# Side-chain requirements for an antibody Fv against a DUF6504 domain-containing protein

The surface that the binder covers on this bacterial DUF6504 domain-containing protein consists mostly of β-strands, with a few loop residues. It presents aromatic side chains among charged and small polar ones.

Target sequence: MYQDMDEPVEVVALFEKHKMKPVRFRWNGRIYKISEVTGDWLTDIGNYKIHHYAVVDSSSNFFQLTYDERQTIWIISKIWVE

Starting Fv: VH: EVQLQQSGPELVQPGASVKISCKTSGYDINDYSMHWVKQSHGKSLEWIGGIYPEAGKSSYKQSFKDKATLTVDKSSSTAYMELNSLTSEDSAVYYCATSRFYYWGQGTLVTVSA VL: DILLTQSPAILSVSPGERVSFSCRASQSVDQALHWFQQRINGSPRLLIEYASKLASGIPSRFSGSGSGTDFTLTINSVESEDIADYYCQQAAMHPPTFGSGTKLEIK

Predicted structure:
Amino acid sequence: MYQDMDEPVEVVALFEKHKMKPVRFRWNGRIYKISEVTGDWLTDIGNYKIHHYAVVDSSSNFFQLTYDERQTIWIISKIWVE
Amino acid sequence: EVQLQQSGPELVQPGASVKISCKTSGYDINDYSMHWVKQSHGKSLEWIGGIYPEAGKSSYKQSFKDKATLTVDKSSSTAYMELNSLTSEDSAVYYCATSRFYYWGQGTLVTVSA
Amino acid sequence: DILLTQSPAILSVSPGERVSFSCRASQSVDQALHWFQQRINGSPRLLIEYASKLASGIPSRFSGSGSGTDFTLTINSVESEDIADYYCQQAAMHPPTFGSGTKLEIK
């Protein structure tokens, strides 16, 4: 099941062919290498976009990360817990 | 062009195992996850699990953790799913599909005889 | 797991009619909702991704709308080749899940 989170994270993102994708992030002192982005979509908050990324790391853990265009920050928004 | 070619139909006895193959072409099997989906007759599609390129690790739907085993042979660009301890409830069409389900194999019919 | 409920189970329409398929999610999936077509003896085929984006090679008579929990697939003018089962699928949350399906029949 997913747990909802709302915590800032540090993200390394790759810009390639006019698209952004996260490639690794640091959360709670630990570095997570992203092996695949399994989904990416946008939502609106007022006049701004929130970018969502469903990701899996190199140990098969699943996360949802968001990038807030207004605040220019990355958030870990969900973690999957068995 | 991306193509997923699955092995042919299987007729098996209860208690046996079956291993379905999914040969890929038109992309690098190491770049994207491979997923397996069950479709019982007259029923919806059910995600079984996925195998992810790094370390070849798999994630399974809870109900399939003791039923299915996913592997990949990188040298032959072929993904496999093994189903064990077959019962009549395992009779279905099984699909392989790429990440995000953009491309699908043709399906493999597994029939478990009573 | 996110449950996707499609209604009705069967749609029966005449050629040229406008038809809509409903998909309801048990919790919000934002715009991460896709639609697939499966013809008899065929594999699923992507029609709409991210609620409203028409997939490559799909005729413009297909369209999608919605966000959050309520989504609609629409065929403006049904053709005989559209006889198929239609499924929604969510990509917002692991594990991926598929809807219960709607069968389209032509009278």

All structures and binding changes described here are computational predictions rather than observations. Numbering is sequential along each chain. Binder residues are marked VH or VL, and unmarked residues belong to the target. Each variant is compared with the baseline, the best design so far.

## 1. VL Y50I

VL Tyr50, in CDR-L2, lies against Asp40 and Trp41 and hydrogen-bonds to the Asp40 backbone. With isoleucine in its place, predicted affinity increases, and the change enters the baseline. VL Ile50 keeps only the Trp41 contact, while VH Arg100 gains packing against Gly39. The smaller side chain may let the arginine settle closer to the strand.

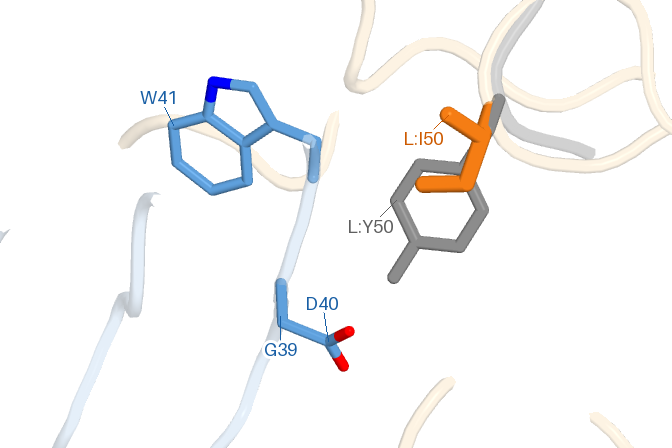
VL Y50I beside Gly39, Asp40 and Trp41, with the old side chain gray, the new one orange and target residues blue. Here and below, any dashes link polar atoms that lie close in one sampled model; the description keeps to bonds found in a majority of the models.

## 2. VH P53G and VH R100K

VH Pro53, in CDR-H2, grazes Ser35 and Glu36. VH Arg100, in CDR-H3, forms a salt bridge with Asp40, hydrogen-bonds to the Val37 backbone and rests on Thr38 and Gly39. The pair of changes is predicted to be deleterious and is dropped.

Lysine retains Asp40 and Thr38 but loses Val37 and Gly39, and VH Glu54 no longer packs against Lys33. Charge alone may not replace arginine's branched hydrogen-bonding group, although glycine could also loosen CDR-H2.

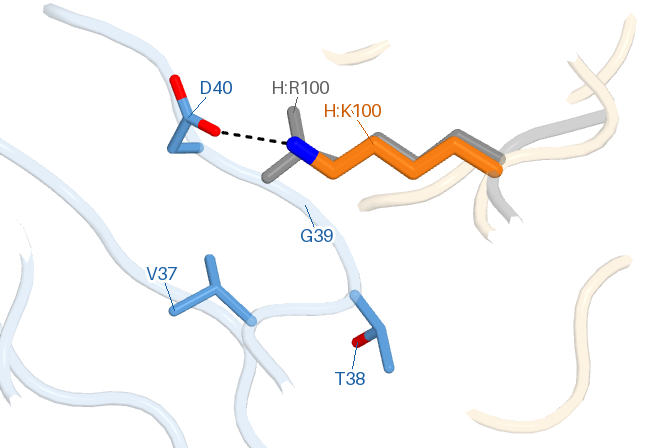
VH R100K with target residues Val37 to Asp40.

## 3. VH Y32H and VL A91I

VH Tyr32, in CDR-H1, only brushes Glu36, and VL Ala91, in CDR-L3, scarcely reaches Thr38, Gly39, Trp41 and Ala54. Predicted affinity increases, and both changes are kept.

VL Ile91 now packs against Gly39 and Trp41, VH His32 remains marginal, and VH Lys57 gains contact with target Ser59. Filling the space over a glycine plausibly helps, but neither change is tested alone.

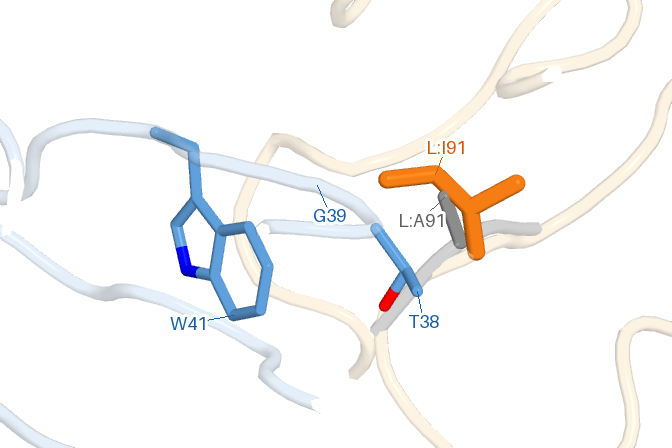
VL A91I with Thr38, Gly39 and Trp41.

## 4. VH S58R and VH S99D

VH Ser58 lightly touches Ser60, while VH Ser99, in CDR-H3, hydrogen-bonds to Glu36. Predicted affinity decreases sharply, so the baseline stands. No reliable complex emerges. Repulsion between aspartate and Glu36 is a reasonable inference, though the bulky arginine may contribute.

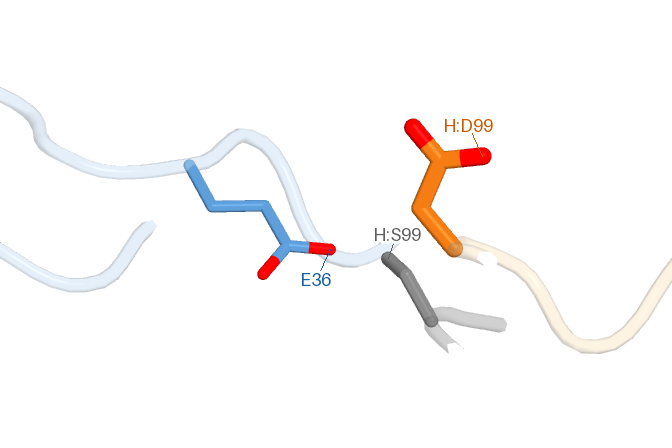
VH S99D beside Glu36.

## 5. VH R100M and VL I91G

VH Arg100 spans Val37 to Asp40, and VL Ile91 covers Gly39 and Trp41. Replacing both is predicted to be strongly deleterious, and the binder cannot be placed with confidence. Methionine cannot form the salt bridge and glycine has no side chain to pack, so two holds on one strand probably weaken together.

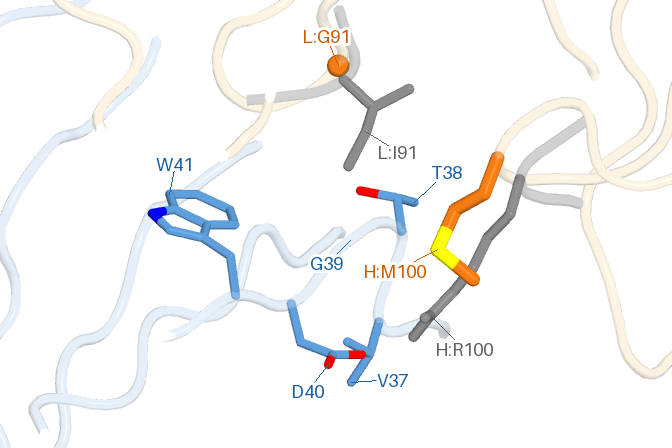
VH R100M and VL I91G with target residues Val37 to Trp41.

## 6. VL I50Y

VL Ile50, which leans on Trp41, reverts to tyrosine. The change is predicted to be roughly neutral, and isoleucine stays. Tyrosine recovers its Asp40 contacts, but VH Arg100 loses Gly39 and VH Lys57 loses target Ser59. These effects may cancel, and isoleucine's earlier advantage appears to depend on the surrounding sequence.

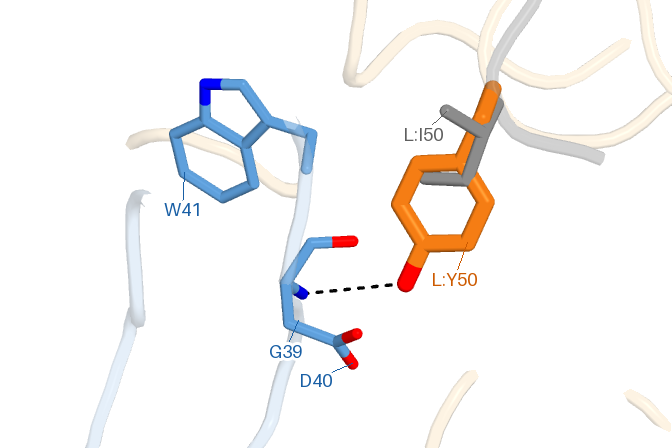
VL I50Y with Gly39, Asp40 and Trp41.

## 7. VH S33G and VH G56S

VH Ser33, in CDR-H1, hydrogen-bonds to Glu36 through both backbone and side chain, whereas VH Gly56, in CDR-H2, has no stable contact. The combination is predicted to be beneficial and becomes the baseline.

VH Gly33 keeps the backbone bond, and VH His32 now also bonds to Glu36. VH Ser56 engages the backbone of target Ser58 through its own backbone and hydroxyl. Alongside it, VH Ala55 packs against that serine and VH Lys57 gains a backbone hydrogen bond with Ser60. This closer fit may outweigh the loss of VH Arg100's contacts with Val37 and Gly39 and of VL His94's bond to Tyr2, although the two changes cannot be credited separately.

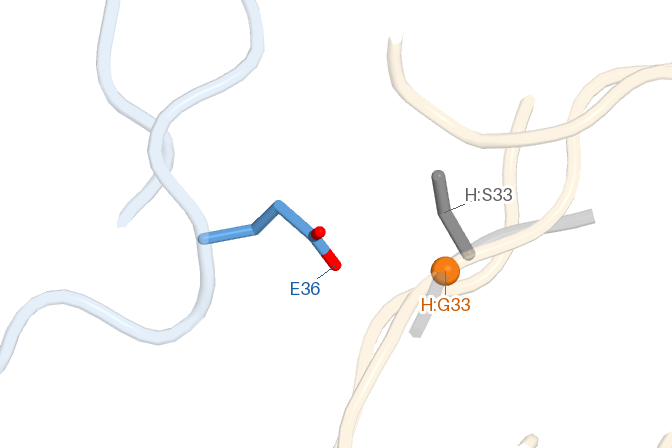
VH S33G beside Glu36.

## 8. VH G33P and VL I50L

VH Gly33 bonds to Glu36 through its backbone, and VL Ile50 contacts Trp41. A large decrease in predicted affinity follows, with no dependable model of the complex. Proline lacks the amide hydrogen that probably serves Glu36, though leucine's different branching may also matter.

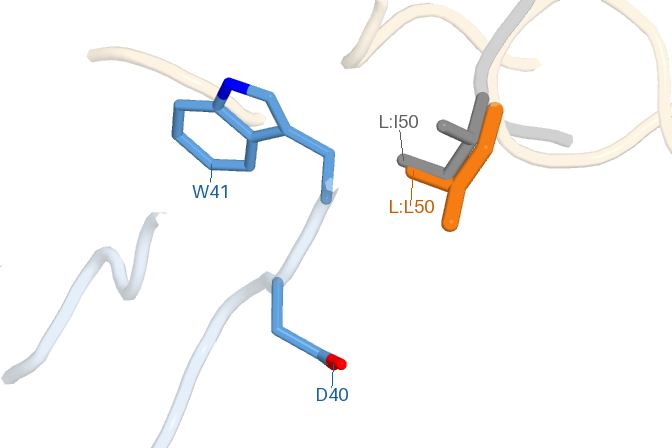
VL I50L with Asp40 and Trp41.

## 9. VH S59M and VL I50P

VH Ser59, in CDR-H2, sits against Phe62, and VL Ile50 against Trp41. This variant is predicted to be strongly deleterious.

Methionine contacts Val56 and Ser60 instead, VH Tyr52 exchanges Phe62 for Thr38, and VH His32 loses its Glu36 bond. The longer side chain may disturb packing around Phe62. Proline still reaches Trp41 but could strain CDR-L2.

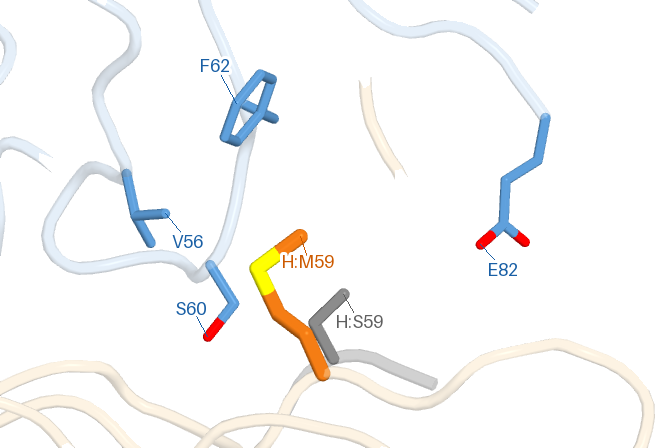
VH S59M with Val56, Ser60, Phe62 and Glu82.

## 10. VH A55G and VH S56T

VH Ala55 packs against target Ser58, to which VH Ser56 hydrogen-bonds. Predicted affinity decreases. Neither new residue holds a steady contact, suggesting that glycine's flexibility, threonine's extra methyl group or both unsettle this part of CDR-H2.

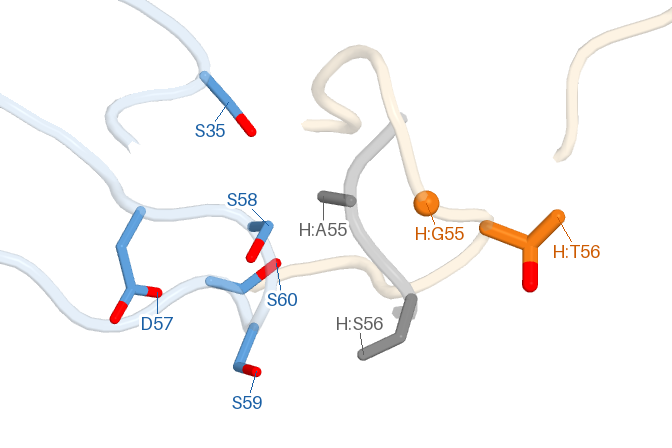
VH A55G and VH S56T with Ser35 and target residues Asp57 to Ser60.

## 11. VH S56V and VL Q31R

VH Ser56 bonds to target Ser58, while VL Gln31, in CDR-L1, skims Trp41, Leu42 and Thr43. Here predicted affinity decreases greatly.

Valine preserves the backbone pairing but has no hydroxyl, and arginine stays peripheral. Packing also lapses between VH Lys57 and target Ser59 and between VH Ser99 and Glu36. The missing hydroxyl is a plausible contributor.

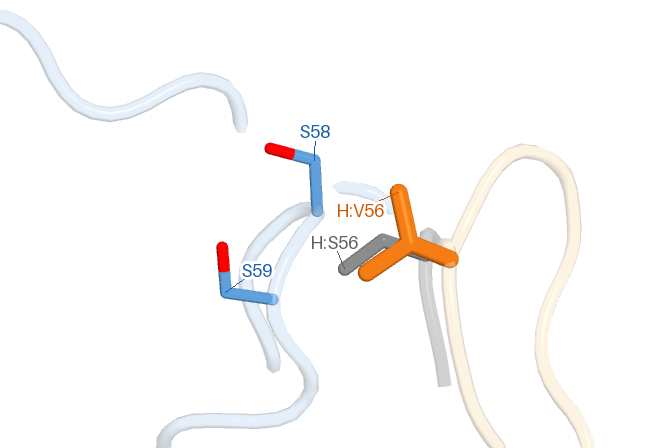
VH S56V with target Ser58 and Ser59.

## 12. VH R100N and VL H94V

VH Arg100 contacts Thr38 and pairs with Asp40. VL His94, in CDR-L3, lies against Phe62 and Trp80, with a backbone hydrogen bond to the latter. Together the changes are predicted to be highly deleterious.

Asparagine makes no lasting contact. Valine keeps Phe62 and gains a backbone bond with Tyr2, but both it and VL Met93 lose Trp80. Losing the salt bridge, the tryptophan packing or both probably accounts for the decline.

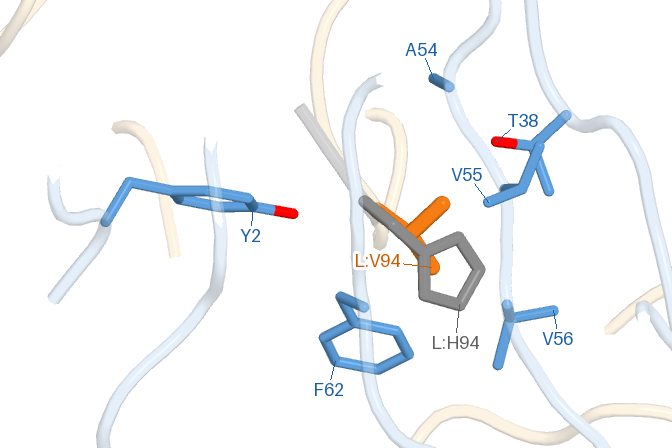
VL H94V near Tyr2, Val56 and Phe62, with the old binder laid onto the new pose.

## 13. VL I91T and VL A92V

VL Ile91 covers Gly39 and Trp41, while VL Ala92 touches Trp41 and makes a backbone hydrogen bond with Gln64. Predicted affinity decreases steeply.

Valine retains alanine's contacts, but threonine loses those of isoleucine, and contacts from VH to Glu36 thin out. The pattern suggests that VL position 91 benefits from hydrophobic bulk, without excluding crowding by valine.

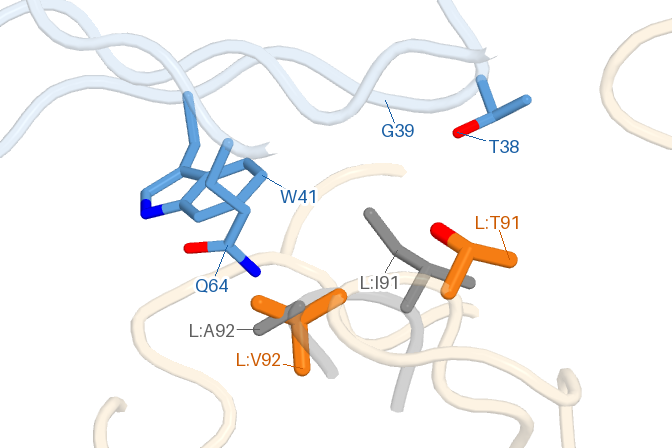
VL I91T and VL A92V with Thr38, Gly39, Trp41 and Gln64.

## 14. VH S56N and VL M93K

VH Ser56 bonds to target Ser58, and VL Met93, in CDR-L3, nestles among Tyr2, Lys78 and Trp80. The variant is predicted to be markedly deleterious.

Asparagine keeps only the backbone pairing. Lysine loses Trp80 while remaining beside Lys78, where like charges may repel. Either change could explain the result.

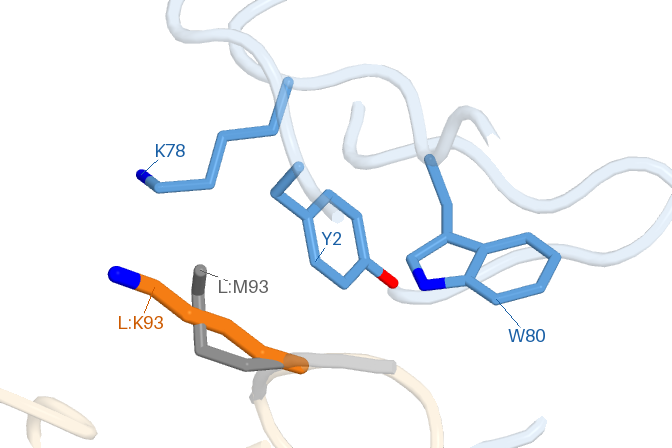
VL M93K with Tyr2, Lys78 and Trp80.

## 15. VH A55S and VH R100G

VH Ala55 rests on target Ser58, and VH Arg100 engages Thr38 and Asp40. Predicted affinity decreases by a wide margin, and the binding geometry is uncertain. Removal of the salt bridge is a likely cause, consistent with the methionine and asparagine variants, but the serine's effect is unresolved.

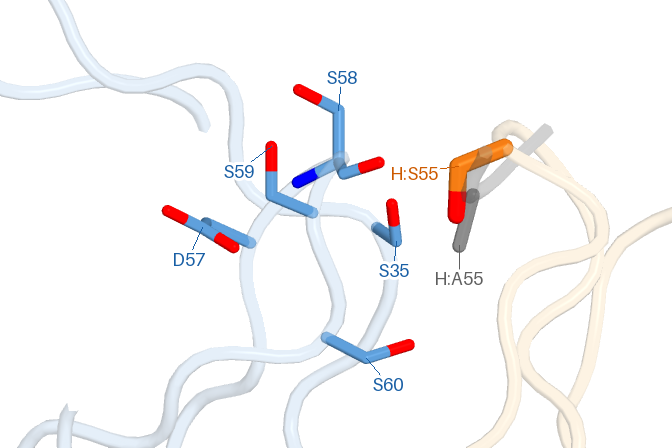
VH A55S near Ser35 and target residues Asp57 to Ser60, with the variant laid onto the earlier design's pose.

## 16. VH D31L and VL D30Q

VH Asp31, in CDR-H1, has only glancing contact with Glu36. VL Asp30, in CDR-L1, hydrogen-bonds to Trp41 and packs against it and Thr43. The changes are predicted to be severely deleterious and are discarded.

No trustworthy pose is available to explain why. The longer glutamine might misplace the bond to Trp41, or leucine might be poorly suited to a polar edge.

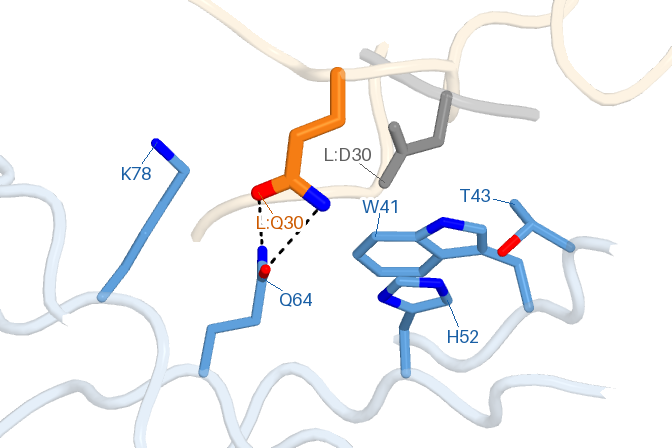
VL D30Q with Trp41, Thr43, His52, Gln64 and Lys78.

## The resulting design and what the target favors

The best design is variant 7, which carries VH Y32H, S33G and G56S with VL Y50I and A91I. Its predicted affinity is far higher than that of the starting Fv, and its interface is modelled with confidence.

Final Fv: VH: EVQLQQSGPELVQPGASVKISCKTSGYDINDHGMHWVKQSHGKSLEWIGGIYPEASKSSYKQSFKDKATLTVDKSSSTAYMELNSLTSEDSAVYYCATSRFYYWGQGTLVTVSA VL: DILLTQSPAILSVSPGERVSFSCRASQSVDQALHWFQQRINGSPRLLIEIASKLASGIPSRFSGSGSGTDFTLTINSVESEDIADYYCQQIAMHPPTFGSGTKLEIK

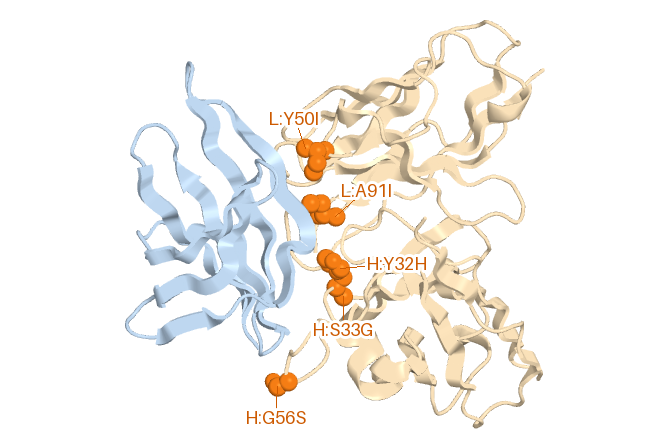
The final complex, with the target pale blue, the binder pale orange and side chains that differ from the start as orange spheres.

Because most changes come in pairs, preferences at single positions remain inferences. The predictions favor close packing around Trp41, with hydrophobic bulk from VL Ile91, a small VL Ala92, a hydrogen bond from VL Asp30 and either isoleucine or tyrosine at VL position 50. The aromatic patch of Tyr2, Phe62 and Trp80 is well served by VL Met93, VL His94, VH Tyr52 and a compact VH Ser59.

On the polar surface, they favor VH Arg100 opposite Asp40, and hydrogen-bond donors around Glu36 from VH His32, VH Ser99 and the backbone of VH Gly33. The loop at target Ser58 suits the small pair VH Ala55 and VH Ser56. The predictions argue against placing like charges beside Glu36 or Lys78, introducing proline at VH position 33 or VL position 50, enlarging VH Ser56, or replacing VH Arg100, even with lysine.